# Substitutions in an antibody Fv against a DnaA domain

The target was a bacterial chromosomal replication initiator DnaA C-terminal domain-containing protein.

Target sequence: MSIDQVLSAVSEHTGVSVDRIIGKRRDQATAEARRIAMYMLREDAHLTSTRVGQAIGGKDHSTVLYAQKRFEQLMEIDSSKRDHLAAIRNILTRSRRVPTQAH

Starting Fv, with heavy (HC) and light (LC) chains each numbered sequentially: VH: EVQLLESGGGLVQPGGSLRLSCGASGFTSSKYTMSWVRQAPQKGLEWVSGISAEKDFTNYADSVKGRFTISRDNSRNTVYLQMNSLRAEDTAIYYCAKAARENGYPFIPNSLDPWGQGTLVTVSS VL: DIVMTQSPDSLAVSLGERATINCKSSQSLQDPDDGYNDLAWYQQKPGQPPKVLISWASKRASGVPDRFSGSGSGTDFTLTINSLQAEDVAVYFCQQYRSVHITFGQGTRLEIK

All structures and binding changes described here were predicted by a computational model, not measured.

## Step 1: HC I108V and LC Y36G

Predicted binding strength for the HC I108V, LC Y36G variant was far lower than for the starting baseline. HC Ile108 had rested against target Tyr66 and Lys69, while LC Tyr36 had covered target Leu74 and Ile77 and hydrogen-bonded to Asp78. The variant could not be placed reliably. Both substitutions shortened side chains and probably cost packing surface.

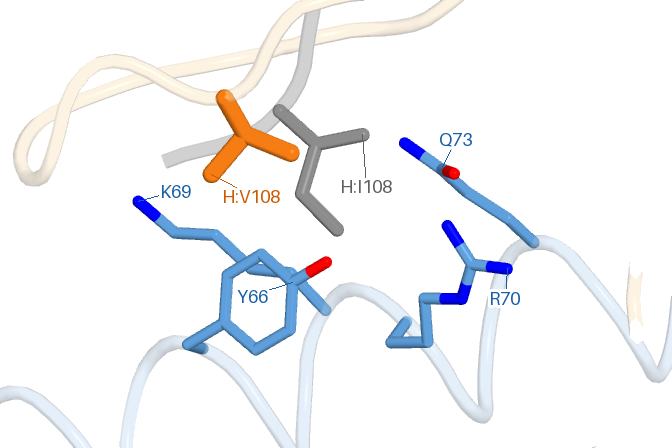
HC I108V near target Tyr66 and Lys69, with the old side chain gray, the new one orange and target residues blue. These views use one predicted model apiece and draw its polar contacts as dashes; the text counts only contacts that most of the models share.

## Step 2: HC G104L and LC D34E

With HC G104L and LC D34E, the Fv was expected to bind much less tightly. HC Gly104 had only grazed target Lys69, but LC Asp34 had formed salt bridges with target Arg35 and Arg70 and touched Leu74. No dependable complex emerged. Glutamate kept the charge, so its extra length or the leucine's bulk may have been responsible.

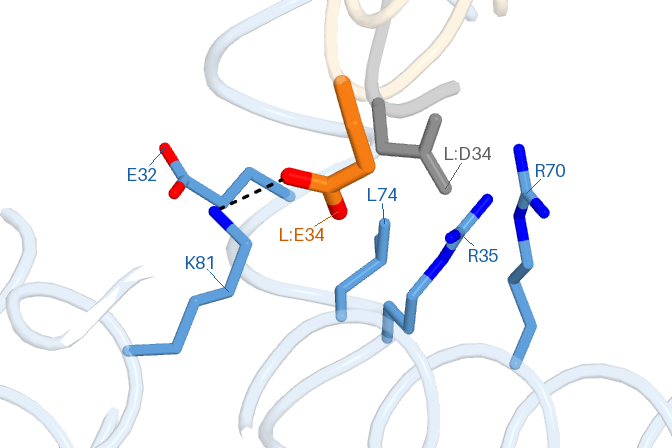
LC D34E beside target Arg35, Arg70 and Leu74.

## Step 3: LC D34E and G35Y

Engineered into the baseline, LC D34E and G35Y greatly loosened predicted binding. LC Gly35, next to the bridging Asp34 in CDR-L1, had brushed target Gln28. Again the binding mode was uncertain. The recurrence of D34E suggested that the target's arginine pair suited the shorter acid, although that substitution was never tested alone.

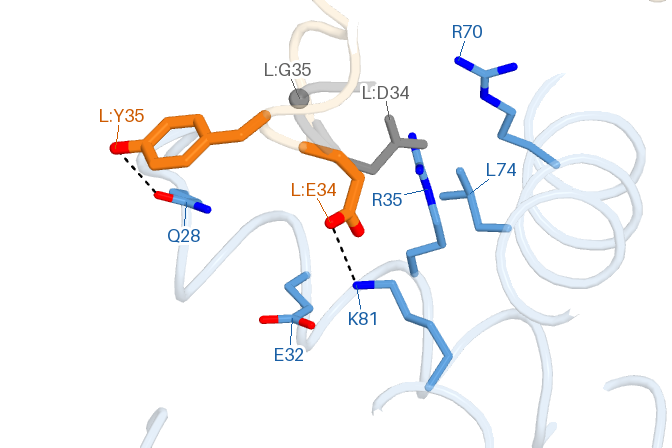
LC D34E and G35Y with target Gln28, Arg35 and Arg70.

## Step 4: HC N103H and LC G35Q

The pair HC N103H and LC G35Q roughly matched the baseline in the predictions and was not retained. HC Asn103 had skimmed target Gln73, and histidine found no stable partner. LC Gln35 settled against target Gln28 without net benefit. Glycine therefore did not appear essential at LC position 35.

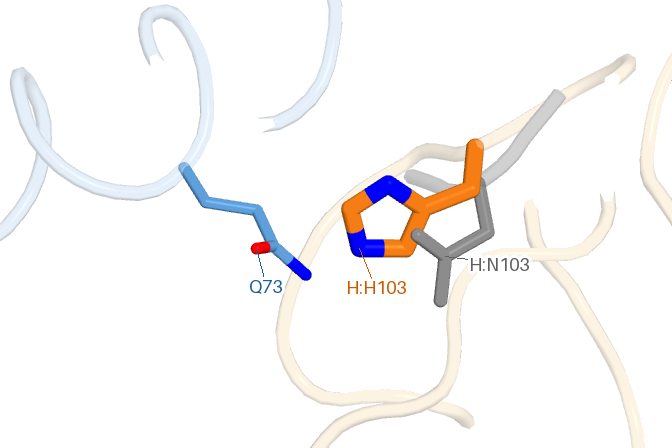
HC N103H near target Gln73.

## Step 5: HC N103A and LC D33R

Computed binding strength with HC N103A and LC D33R was lower than for the baseline. The alanine gave up only a marginal contact. LC Arg33 still lay against target Ala31 and Arg35, but replaced a salt bridge to Arg35 with a like charge, a plausible source of repulsion. LC Asp31 and Arg98 also lost their hydrogen bonds to target Tyr66. New packing on target His61, Ser62 and Ile77 did not compensate.

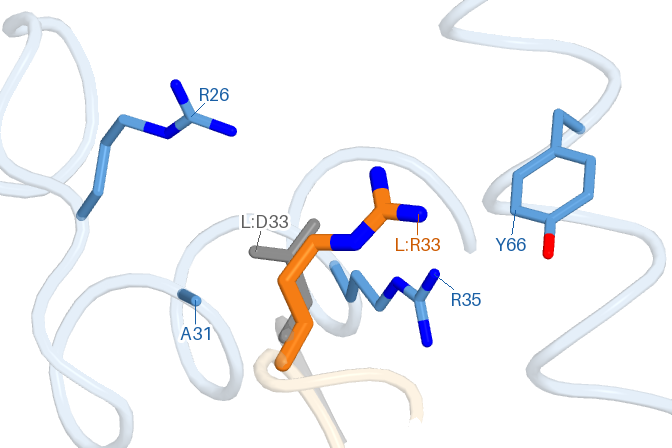
LC D33R beside target Ala31 and Arg35.

## Step 6: HC K31R and LC R98Y

With HC K31R and LC R98Y, much weaker binding was expected. Neither residue at HC position 31 engaged the target consistently. LC Arg98, in CDR-L3, had hydrogen-bonded to target Tyr66 despite lying near the positive Arg70, whereas tyrosine held no lasting contact. The bond from LC Asp31 to target Tyr66 also disappeared, as did LC Trp56's packing on target Gln73. The binder's arginine thus seemed worth its electrostatic cost.

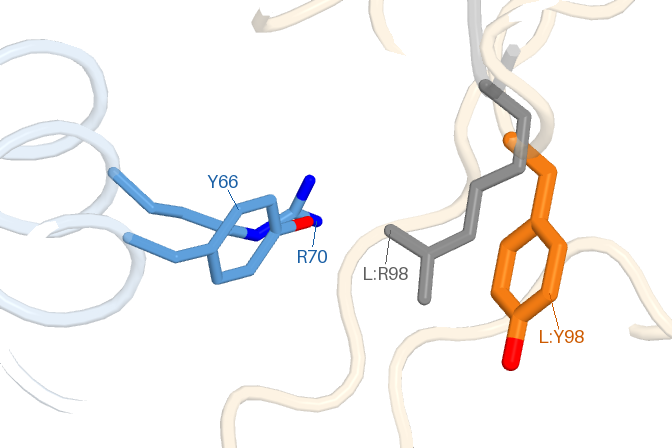
LC R98Y with target Tyr66 and Arg70.

## Step 7: HC F107Y and LC P32D

Introduced into the baseline, HC F107Y and LC P32D approximately preserved predicted binding and were not kept. Neither position made a persistent target contact before or after. LC Lys59 gained packing on target Ile77, and LC Asp31 again lost its bond to target Tyr66, so that loss need not have been costly in itself.

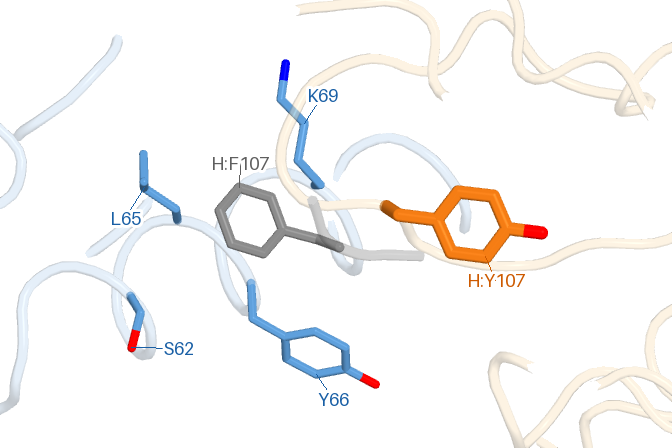
HC F107Y with target Ser62, Leu65, Tyr66 and Lys69.

## Step 8: LC D31E and D33V

The pair LC D31E and D33V outperformed the baseline in the predictions, and both were carried forward. Like the aspartate before it, LC Glu31 formed a salt bridge with target Arg35, hydrogen-bonded to Tyr66 and lay against Arg70, but it lacked the salt bridge to Arg70. LC Val33 gave up a salt bridge to target Arg35, kept the packing on Ala31 and Arg35, and added Glu32.

A small nonpolar side chain may have suited this helical patch, which carried both charges, better than an acid or a base. The two contributions could not be separated.

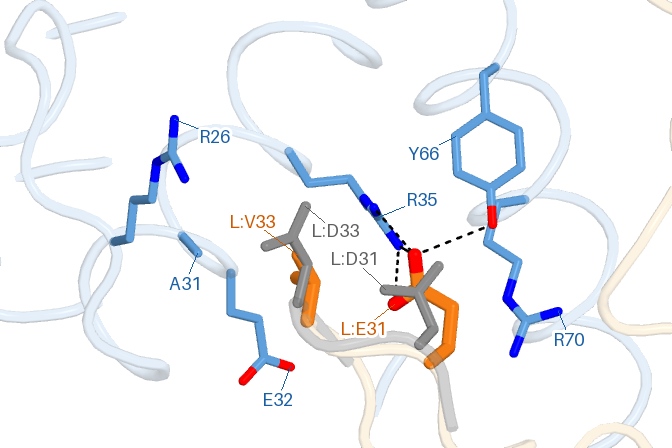
LC D31E and D33V with target Ala31, Glu32, Arg35, Tyr66 and Arg70.

## Step 9: HC P106A and LC D38N

Modelled binding strength for the HC P106A, LC D38N variant was lower than for the new baseline. There, HC Pro106 had leaned on target Leu65, a contact alanine did not sustain. LC Asn38 made a hydrogen bond to target Arg70 in place of a salt bridge, and LC Arg98 lost its bond to target Tyr66. The lost charge, packing or proline rigidity could each have mattered.

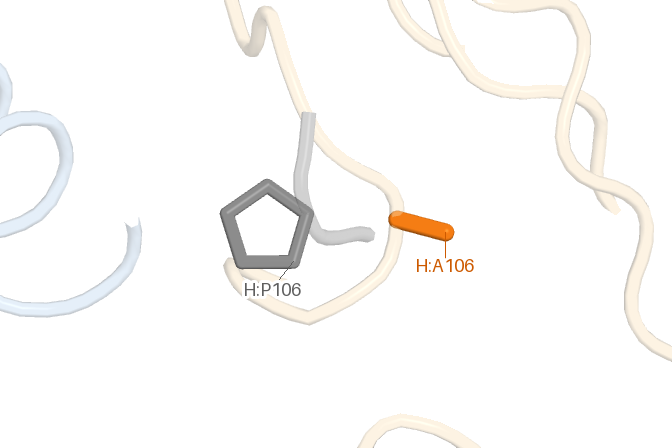
HC P106A, with the old binder superimposed on the new pose and no target residue close enough to draw.

## Step 10: HC R101G and N103G

With HC R101G and N103G, the Fv was expected to bind more tightly, and this variant became the baseline. HC Arg101 had packed against target Glu76 and formed a salt bridge with it. HC Gly101 scarcely reached that residue, and Gly103 lost the faint contact with target Gln73. Between them, however, HC Glu102 gained a backbone hydrogen bond to target Glu76. The flexible glycines may have let CDR-H3 fit the helix more closely.

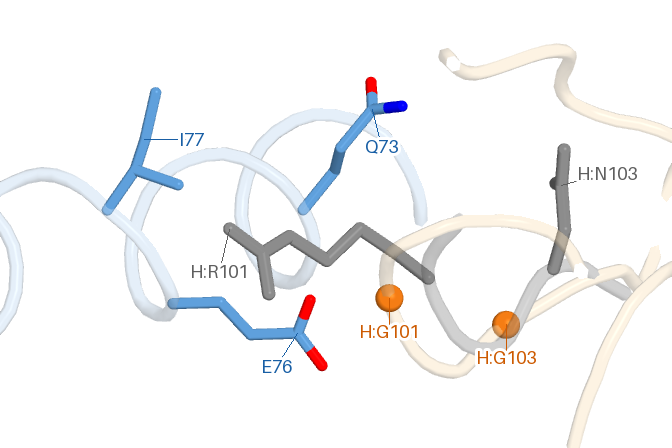
HC R101G and N103G near target Gln73, Glu76 and Ile77.

## Step 11: HC P106D and LC V33D

Built into the baseline, HC P106D and LC V33D sharply loosened computed binding. HC Asp106 lost proline's contact with target Leu65, a nonpolar partner ill suited to a carboxylate. Of valine's target contacts, LC Asp33 kept only Ala31. LC Glu31 lost its salt bridge to target Arg35, although LC Asp34 gained a backbone hydrogen bond to target Gln28. Either substitution could have caused the decline.

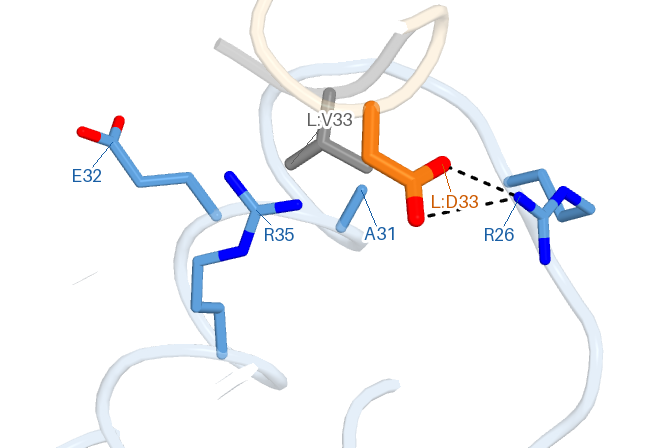
LC V33D beside target Ala31, Glu32 and Arg35.

## Step 12: LC E31L and D34M

The pair LC E31L and D34M fell far short of the baseline in predicted binding. Both acids had formed salt bridges with target Arg35, and LC Asp34 also with Arg70. The variant gave no trustworthy arrangement, but its nonpolar side chains presumably left those arginines short of charge partners.

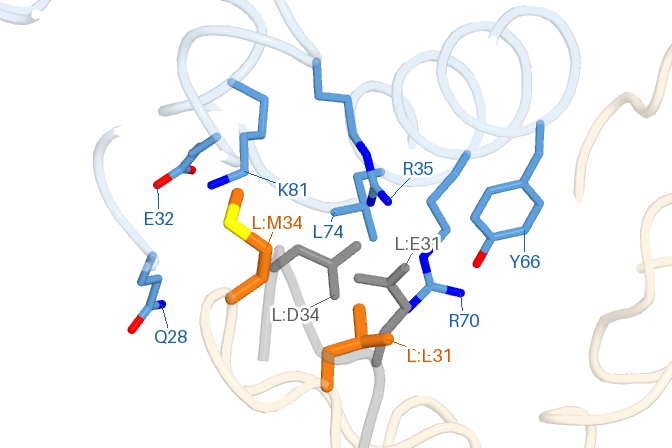
LC E31L and D34M, overlaid on the earlier design's pose, with target Arg35, Tyr66 and Arg70.

## Step 13: HC G101S and LC V33D

Predicted binding strength with HC G101S and LC V33D was far below the baseline's. HC Ser101 only brushed target Gln73 and Glu76, and HC Glu102 lost its backbone bond to Glu76, consistent with a role for glycine's flexibility. LC Asp33 traded some of valine's packing for salt bridges with target Arg26 and Arg35, while LC Glu31 lost its own bridge to Arg35. That loss had also accompanied V33D in step 11, suggesting that the nearby acids interfered with each other.

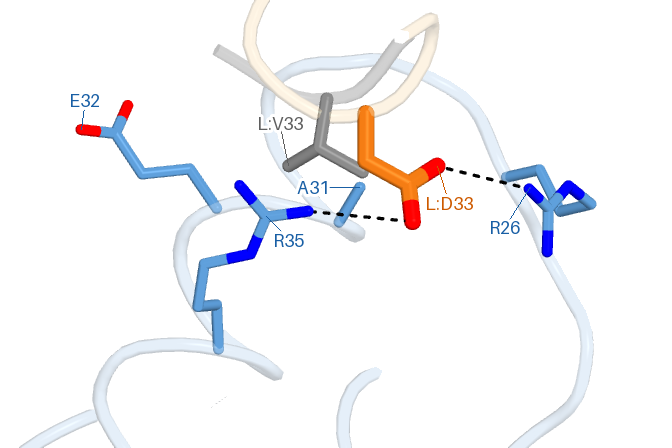
LC V33D with target Arg26, Ala31 and Arg35.

## Step 14: LC D34T and R98L

With LC D34T and R98L, the Fv was expected to bind far less tightly than the baseline. LC Thr34 packed against target Arg70 and Leu74 but lacked aspartate's salt bridges, and LC Leu98 lost the hydrogen bond to target Tyr66. LC Glu31 switched its salt bridge from target Arg35 to Arg70, and HC Glu102 lost its backbone bond. Extra packing around target Arg70 apparently could not replace these polar contacts.

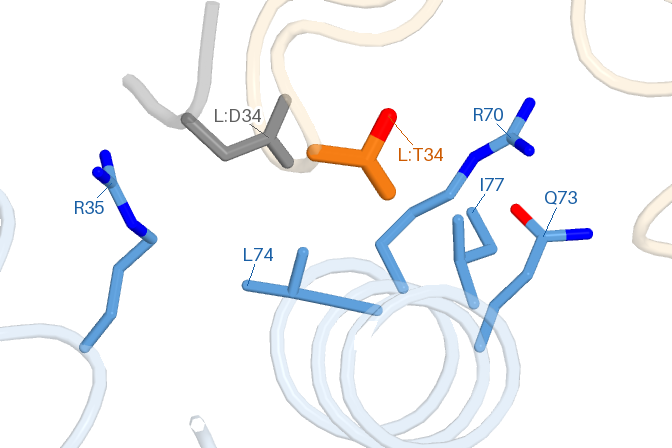
LC D34T with target Arg35, Arg70 and Leu74.

## The resulting design and the target's preferences

The best design combined LC D31E and D33V with HC R101G and N103G. It was predicted to bind far better than the starting Fv, through a confidently modelled interface.

Final sequence: VH: EVQLLESGGGLVQPGGSLRLSCGASGFTSSKYTMSWVRQAPQKGLEWVSGISAEKDFTNYADSVKGRFTISRDNSRNTVYLQMNSLRAEDTAIYYCAKAAGEGGYPFIPNSLDPWGQGTLVTVSS VL: DIVMTQSPDSLAVSLGERATINCKSSQSLQEPVDGYNDLAWYQQKPGQPPKVLISWASKRASGVPDRFSGSGSGTDFTLTINSLQAEDVAVYFCQQYRSVHITFGQGTRLEIK

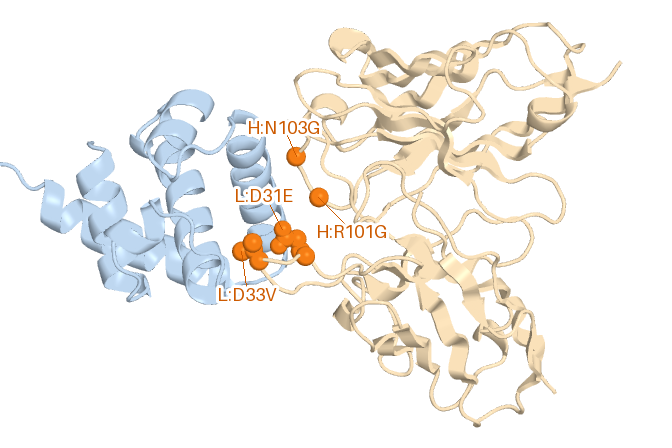
The final complex, with the target pale blue, the binder pale orange and the substituted side chains as orange spheres.

The predictions favored acids facing target Arg35 and Arg70, supplied by LC Glu31, Asp34 and Asp38, with a small nonpolar valine at LC position 33. Target Tyr66 took hydrogen bonds from LC Glu31 and Arg98. The aromatic LC Tyr36 and Trp56 covered target Leu74 and Ile77, while HC Tyr105, Pro106 and Ile108 provided hydrophobic packing along target Leu65, Tyr66 and Lys69. Glycines at HC positions 101 and 103 were favored together, perhaps because they allowed a backbone bond to target Glu76.

The predictions disfavored variants that replaced LC Asp34 or Arg98, neutralized LC position 31 or 38, put a charge at LC position 33, or lost the packing of LC Tyr36, HC Pro106 or HC Ile108. Because substitutions always came in pairs, these individual preferences remained inferences. Salt bridges were not equally valuable, since both improvements gave some up while keeping those of LC Asp34 and Asp38.